Biochemist: The target is a chorismate mutase from Chloroflexota, with this sequence: MLMAVRGVRGATTVRANDGKAIFDATAELLRILTELNGLRADDIGYVWFTVTPDLDAAFPADAARVGLGWTDVPLICGREIPVPGALDMCVRVLIAWNTSKTQKEIRHAFLRGAKALRPAWAVDLPNDGRKGER

The starting design is a 73-residue minibinder: GLQELMDELVAESTTEADAFRAFRRLREELARRGVVEEDPDLADRLEDELGDRLVEHVAAQGGFDEDDPFYNQ

The two are predicted to dock like this:
């Protein structure tokens, strides 16, 4: 089985600069990426997060270590380049994943306000308000 | 109200930069009204609704250039 390192991208927005909000939004994003791709921590080489400058209440990497139990996965957090007019309150992630999947088979996930960054990679969250419409 | 604000934000957004400004304005209003602290699930739902509407509306205006590699993130 031929293995390659593939990048898995995700992004989401956080409702407030608050440690719990950053943790919950990041954990949500990582869980969706895990489900879409079948990620296992043993197959992840590293994870790189960035946050926009308005998010400094916590490290998003805590959601990976504590929230997902990725205790052996190398994690790093950085500050996103503050381009004027760019999306605010945003957590971005890049996962280095050892997999036999091709580049086109990788499932990226852009959630909430981050859907506007990559509409083709936008992922809808479960809809809890659509009862009775069918 | 908030729904009228969201309707206005969507209608006036024609580019990706407009969409990012719309999110900032909604967040500022939700914070000013205390919604972020008092009802964080509502704040999340409204932001997600705005995101869906902005993507659809701005795409219809030709406002996302997904073929330009310089602007891919």
């Amino acid at each position: 089985m031929l293995m390659a390192v593939r990048g898995v991208r995700g992004a989401t927005t956080v409702r407030a600069n608050d440690g719990k909000a950053i943790f919950d939004a990041t954990a949500e994003l990582l869980r969706i990426l895990t489900e879409l791709n079948g990620l296992r921590a043993d197959d992840i080489g590293y994870v790189w997060f960035t946050v926009t400058p308005d998010l400094d209440a916590a490290f998003p990497a805590d959601a990976a270590r504590v929230g997902l139990g990725w205790t052996d996965v190398p994690l790093i957090c950085g500050r996103e380049i503050p381009v004027p007019g760019a999306l605010d309150m945003c957590v971005r992630v890049l996962i280095a994943w050892n997999t036999s999947k091709t580049q086109k088979e990788i499932r990226h996930a852009f959630l909430r306000g981050a859907k506007a960054l990559r509409p083709a990679w936008a992922v809808d969250l479960p809809n809890d308000g659509r009862k009775g419409e069918r | 109200g908030l729904q009228e604000l969201m309707d206005e934000l969507v209608a006036e957004s024609t580019t990706e930069a407009d969409a990012f400004r719309a999110f900032r304005r909604l967040r500022e209003e939700l914070a000013r009204r205390g919604v972020v602290e008092e009802d964080p699930d509502l704040a999340d739902r409204l932001e997600d609704e705005l995101g869906d509407r902005l993507v659809e509306h701005v795409a219809a205006q030709g406002g996302f250039d997904e073929d330009d590699p310089f602007y891919n993130q």

How does it sit on the target?

Structural biologist: The predictions give it no reliable placement. Every structure and every statement about binding here comes from computation, not from experiment.

Biochemist: Each candidate mutates the best binder so far, the current lead. What does Ala17 to Arg, in helix 2, do?

Structural biologist: It is predicted to strengthen binding and becomes the current lead. The binder now takes a defined position, yet Arg17 only grazes the target's Gly85, so its contacts don't explain the gain.

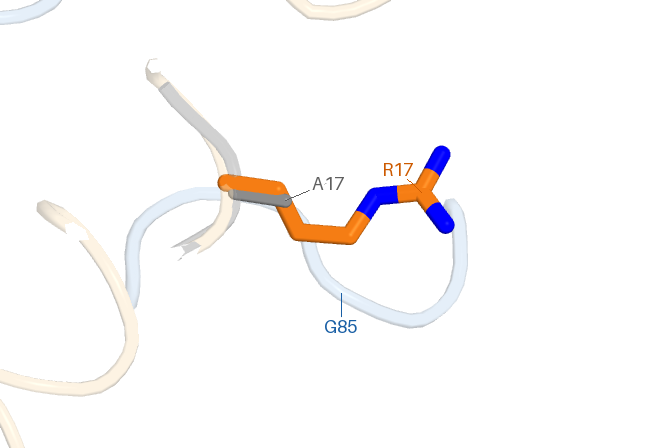
Ala17 to Arg beside target Gly85, with the old side chain gray, the new one orange and the target blue. Throughout, dashed lines are the polar contacts of just the one model drawn; the text follows the consensus of the predictions, so the two can differ.

Biochemist: What about Phe20 to Leu in helix 2, together with Tyr71 to Phe in the C-terminal loop?

Structural biologist: The modelled interaction gets much weaker, and the binder loses its defined position. In the current lead, Phe20 nestles against the target's Ala86, Leu87, Ala116 and Leu117, while Tyr71 rests on target Arg118. Leucine may fill that hydrophobic patch poorly, but the missing tyrosine hydroxyl could also be responsible.

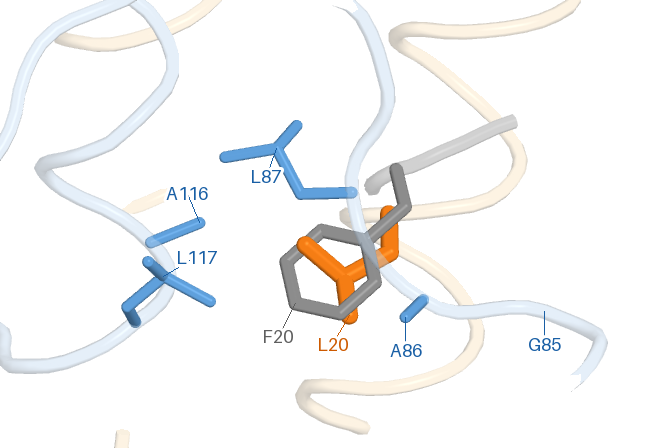
Phe20 to Leu, with target Ala86, Leu87, Ala116 and Leu117.

Biochemist: How does Asp44 to Glu, in helix 3, fare?

Structural biologist: It is computed to be unfavorable. Asp44 forms a salt bridge with the target's Arg15 and lies against its Arg112, with a backbone hydrogen bond there too. The glutamate candidate cannot be placed reliably. Since the charge is unchanged, side-chain length probably matters here.

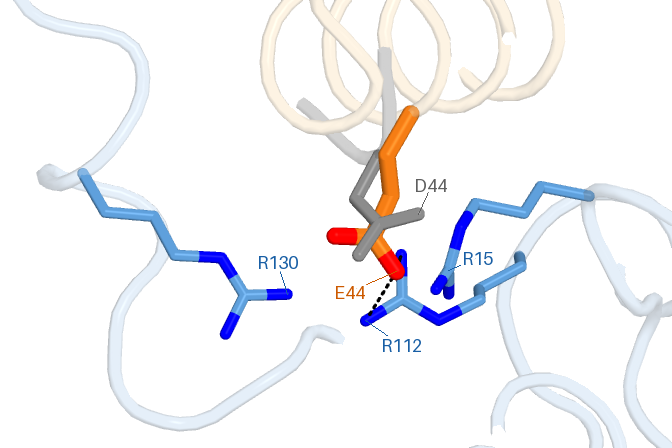
Asp44 to Glu, with target Arg15, Arg112 and Arg130.

Biochemist: And Phe20 to Asn, paired with Arg45 to Thr in helix 3?

Structural biologist: That pair is predicted to weaken binding greatly, leaving no dependable pose. Small, polar asparagine seems a poor match for the nonpolar patch that Phe20 covers. Arg45 only brushes the target's Asp128, but threonine may destabilize the helix, so neither mutation takes the blame alone.

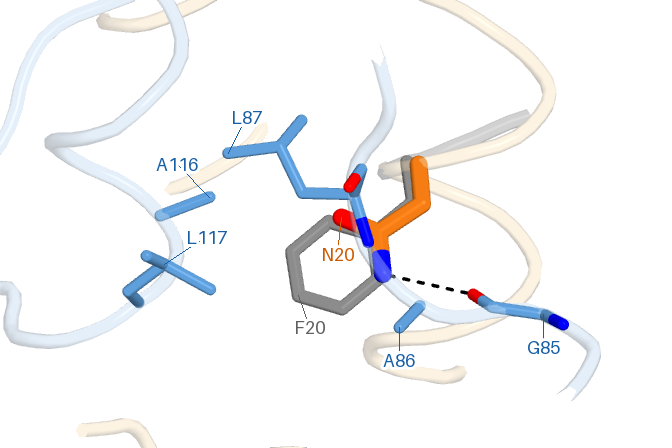
Phe20 to Asn, with target Ala86, Leu87, Ala116 and Leu117.

Biochemist: What happens with Asp52 to Pro in helix 3 and Phe64 to Leu in the following loop?

Structural biologist: The modelled interaction gets far weaker, and the placement is again uncertain. Asp52 makes salt bridges with the target's Lys115 and Lys131, though it lies near the like charge of target Asp124. Phe64 covers the target's Ala116 and Pro119. Proline could disrupt the helix and leucine could cover less surface, but the effects can't be separated.

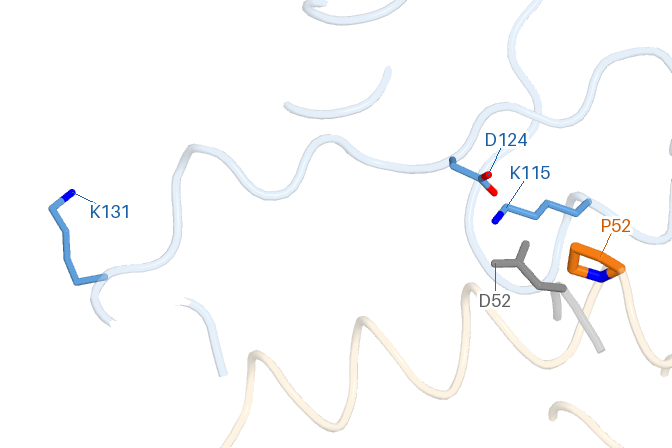
Asp52 to Pro, with target Lys115, Asp124 and Lys131.

Biochemist: Take Glu49 to Asp with Val55 to Ile, both in helix 3.

Structural biologist: Predicted binding is about the same, so the current lead stays. The shorter Asp49 loses a salt bridge to the target's Arg134. Ile55 still touches target Lys115 but trades Pro119 for Ala116, and the binder's Asp48 switches its salt bridge from target Lys115 to Arg112. These changes may offset one another, or each may matter little.

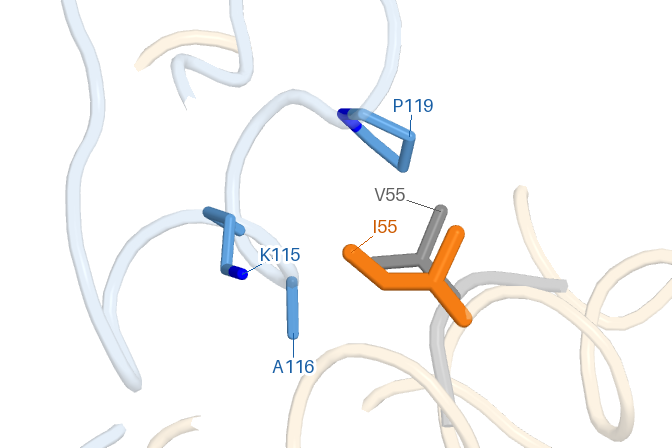
Val55 to Ile, with target Lys115, Ala116 and Pro119.

Biochemist: What of Leu46 to Thr, in helix 3, with Tyr71 to Trp?

Structural biologist: Together they are computed to be strongly unfavorable, with no trustworthy pose. Leu46 has no persistent target contact, so threonine might harm the binder's own fold. Tryptophan might also be too bulky where Tyr71 meets the target's Arg118.

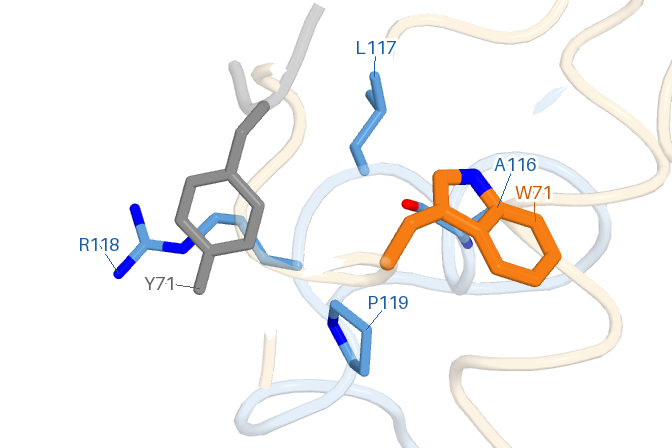
Tyr71 to Trp, laid onto the earlier design's pose, with target Ala116, Leu117, Arg118 and Pro119.

Biochemist: And Asp52 to Leu on its own?

Structural biologist: The modelled interaction is essentially unchanged, and the mutation isn't kept. Leucine gives up the lysine salt bridges and only skims the target's Lys115 and Asp124, while the binder's Glu47 gains a hydrogen bond to target Thr13. Relief from repulsion by Asp124 may balance the lost attraction.

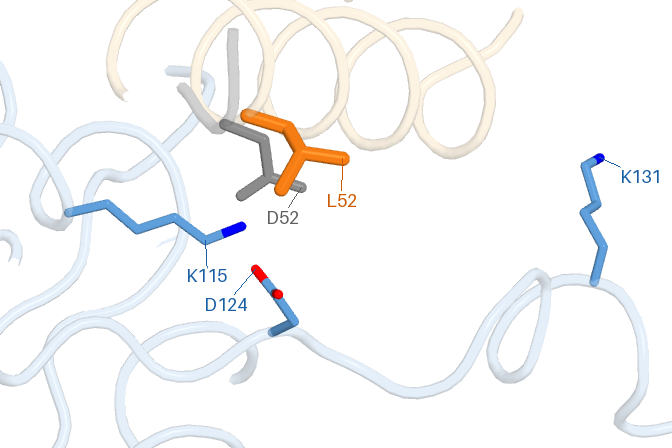
Asp52 to Leu, with target Lys115, Asp124 and Lys131.

Biochemist: How about Asp52 to Ser?

Structural biologist: This is predicted to strengthen binding, and it joins Arg17 in the current lead. Serine also gives up the salt bridges, but it hydrogen bonds to the target's Lys115 and Asp124. The bond from Glu47 to target Thr13 appears here as it does with leucine, so the likelier advantage is that a repelling neighbor becomes a partner.

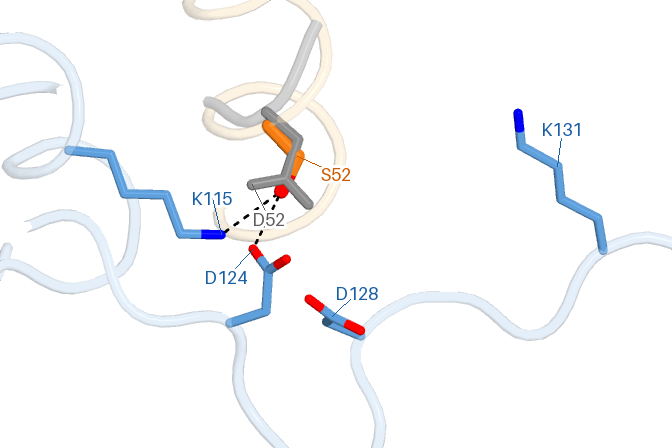
Asp52 to Ser, with target Lys115, Asp124, Asp128 and Lys131.

Biochemist: What does Glu16 to Gln do in helix 2?

Structural biologist: The modelled interaction gets stronger, and Gln16 is carried forward. Glutamate simply leans on the target's Ala116, whereas glutamine hydrogen bonds to the backbone of Ala116 and Leu117. Its amide can donate hydrogen bonds to carbonyl oxygens, which a charged carboxylate cannot, and that plausibly explains the gain.

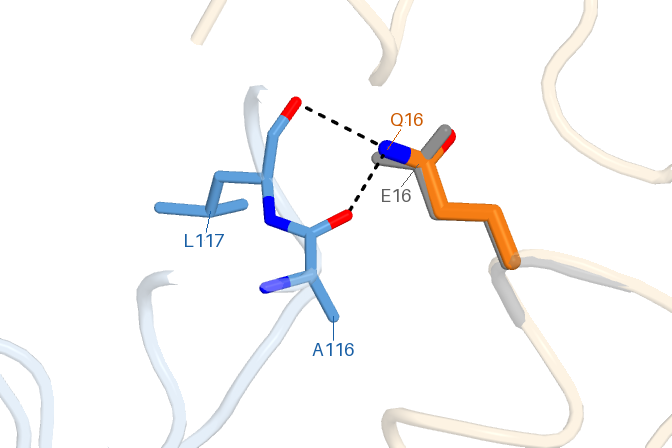
Glu16 to Gln, with target Ala116 and Leu117.

Biochemist: Back in helix 3, what about Asp44 to Lys?

Structural biologist: It is predicted to weaken binding sharply. Lysine pairs with the target's Glu28 and touches its Arg112 and Leu125, but the Arg15 salt bridge is gone. The binder's Pro40 also leaves Arg15, and its Glu47 leaves target Thr13. New contacts, from binder Arg27 to Arg15 and a salt bridge from Glu47 to Arg112, apparently don't compensate.

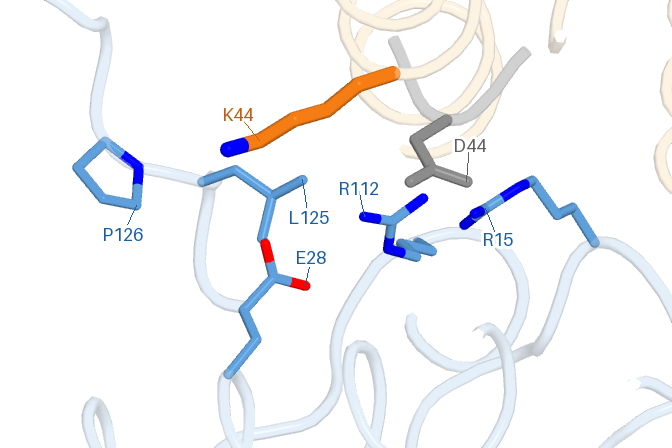
Asp44 to Lys, with target Arg15, Glu28, Arg112 and Leu125.

Biochemist: And Asp44 to Tyr?

Structural biologist: That is computed to be very unfavorable too. Tyrosine keeps the contacts with target Arg112, which the binder's Phe23 now also reaches, but offers target Arg15 a hydrogen bond in place of a salt bridge. Pro40 and Glu47 lose the same contacts as with lysine. Taken with the glutamate result, this suggests the site needs both negative charge and a short reach.

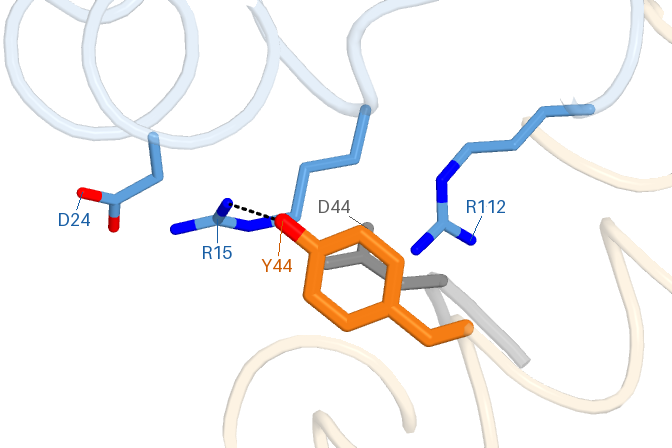
Asp44 to Tyr, with target Arg15, Asp24 and Arg112.

Biochemist: How does Phe64 to Ile come out?

Structural biologist: The modelled interaction gets much weaker. Isoleucine holds on to the target's Pro119 but loses Ala116. The binder's Tyr71 gains a hydrogen bond to target Arg118, and its Asn72 meets target Trp121, without rescuing the candidate. A branched side chain seems unable to span the surface that the flat ring covers.

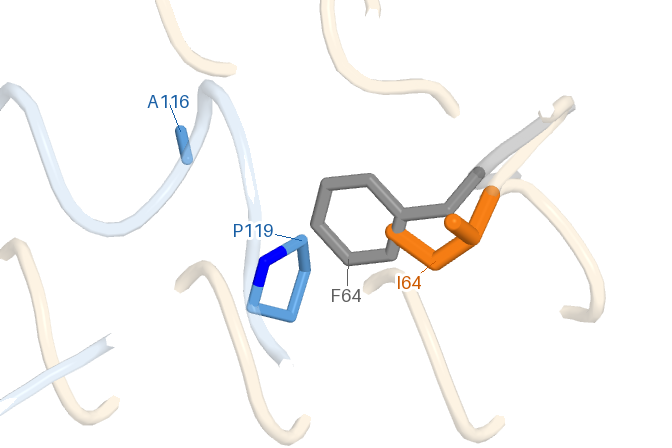
Phe64 to Ile, with target Ala116 and Pro119.

Biochemist: What is the effect of Ser52 to Arg?

Structural biologist: It is computed to be roughly neutral, so serine stays. Arginine loses serine's hydrogen bonds but lies against the target's Asp124, where its positive charge may make up the difference.

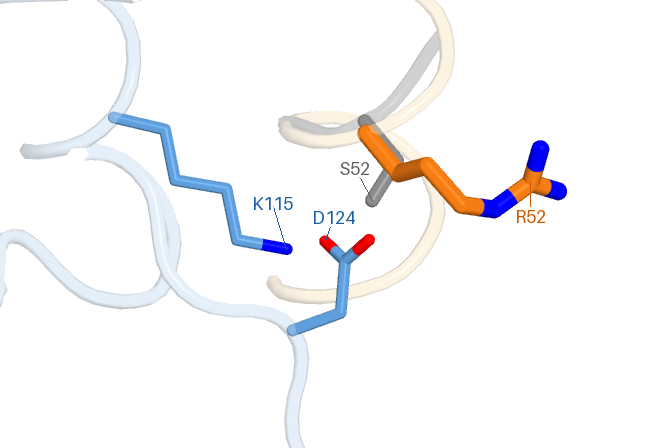
Ser52 to Arg, with target Lys115 and Asp124.

Biochemist: Consider Phe23 to Leu, in helix 2, together with Arg45 to Tyr.

Structural biologist: The pair is predicted to strengthen binding, and both enter the current lead. Leu23 touches the target's Gly113 as phenylalanine does. Where Arg45 now only grazes target Arg112, Tyr45 lies against target Arg130 and Lys131. The binder's Glu47 settles onto target Arg112 and Gly113, and its Asp48 replaces Asp44 in packing on Arg112. Asp48 loses a backbone hydrogen bond with target Lys115, and binder Phe70 leaves target Val83. A neutral ring may suit these basic surroundings better than arginine, but neither mutation is tested alone.

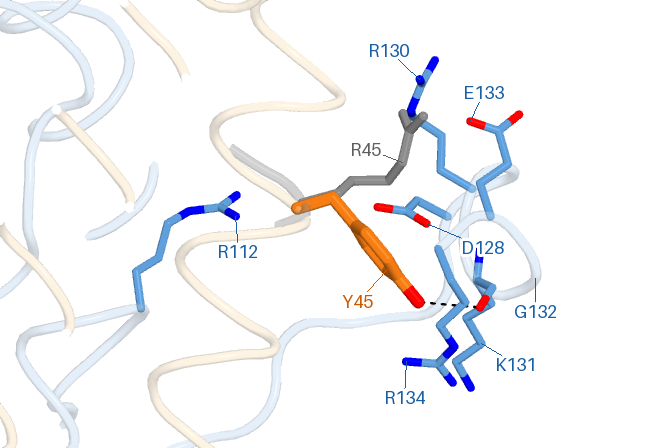
Arg45 to Tyr, with target Arg112, Asp128, Arg130 and Lys131.

Biochemist: What about Val36 to Asp, in the loop before helix 3?

Structural biologist: It is computed to be unfavorable. Valine sits against the target's Arg15, while aspartate makes only glancing contact with Arg15 and Ala16, and no salt bridge. The binder's Glu47 loses its packing and its Tyr71 loses a hydrogen bond to the backbone of target Leu117, although binder Phe70 gains contact with target Val83, Gly85 and Ala86. Nonpolar packing seems more useful here than an opposite charge.

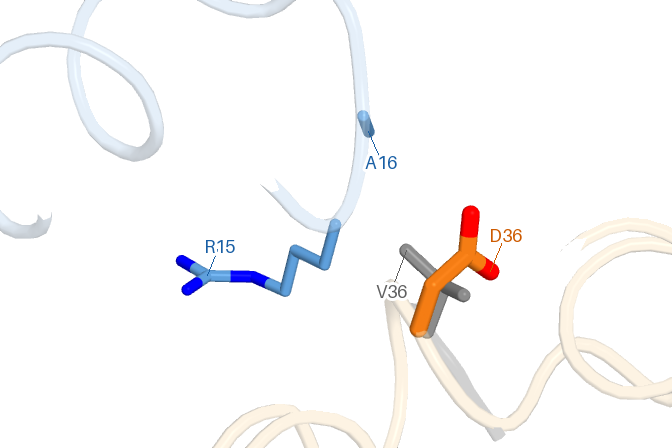
Val36 to Asp, with target Arg15 and Ala16.

Biochemist: And Gly51 to Ala, in helix 3, with Phe64 to Tyr?

Structural biologist: Predicted binding hardly changes, so neither is kept. Ala51 fits against the target's Gly113 and Lys115, which glycine scarcely reaches. Tyr64 preserves the ring's contacts with target Ala116 and Pro119 and adds a hydrogen bond to the Ala116 backbone. However, the binder's Tyr71 and Asn72 lose hydrogen bonds to the target backbone at Leu117 and Leu87, so gains and losses may cancel.

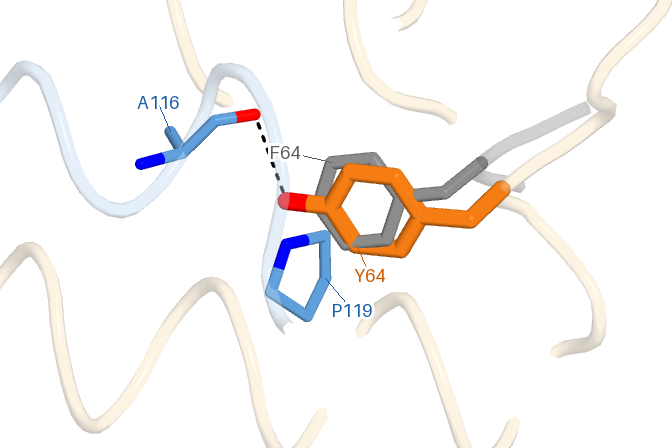
Phe64 to Tyr, with target Ala116 and Pro119.

Biochemist: Which design comes out best overall?

Structural biologist: The one carrying Glu16 to Gln, Ala17 to Arg, Phe23 to Leu, Arg45 to Tyr and Asp52 to Ser. It has a confidently modelled interface and is predicted to bind far more strongly than the start. Its sequence is: GLQELMDELVAESTTQRDAFRALRRLREELARRGVVEEDPDLADYLEDELGSRLVEHVAAQGGFDEDDPFYNQ

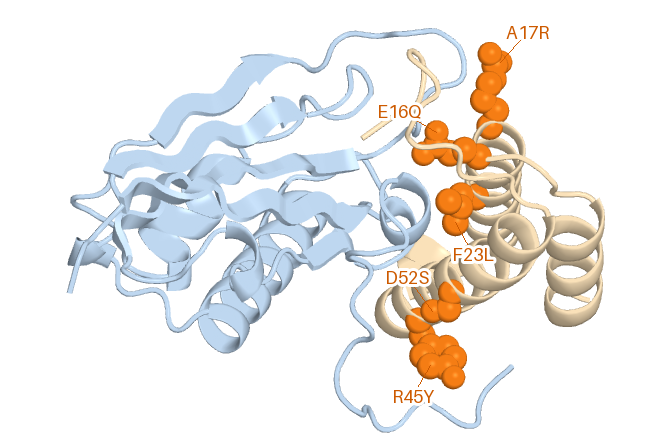
The whole final complex, with the target pale blue, the binder pale orange and the side chains that differ from the start as orange spheres.

Biochemist: So what does this target want from a binder?

Structural biologist: The predictions favor aromatic rings on its nonpolar patches: binder Phe20 over target Ala86, Leu87, Ala116 and Leu117, and binder Phe64 over target Ala116 and Pro119. The evidence is firmer at 64, where tyrosine also appears tolerated, because Phe20 is never changed alone.

Among the binder's polar positions, they favor aspartate at 44 facing target Arg15, a hydrogen bond donor at 16 for the target backbone at Ala116 and Leu117, and serine or arginine at 52 beside target Asp124. They also favor the binder's Val36, its Leu23 and Tyr45 as a pair, and its Arg17, for reasons the contacts leave unclear.

They disfavor a longer, neutral or positive side chain in place of Asp44, isoleucine at 64 and aspartate at 36. From paired mutations only, they also caution against shrinking Phe20, replacing Tyr71, or putting proline or threonine into helix 3. Although this face of the target is rich in arginine and lysine, the predictions favor an acid only where it fits its partner and avoids the target's own acids.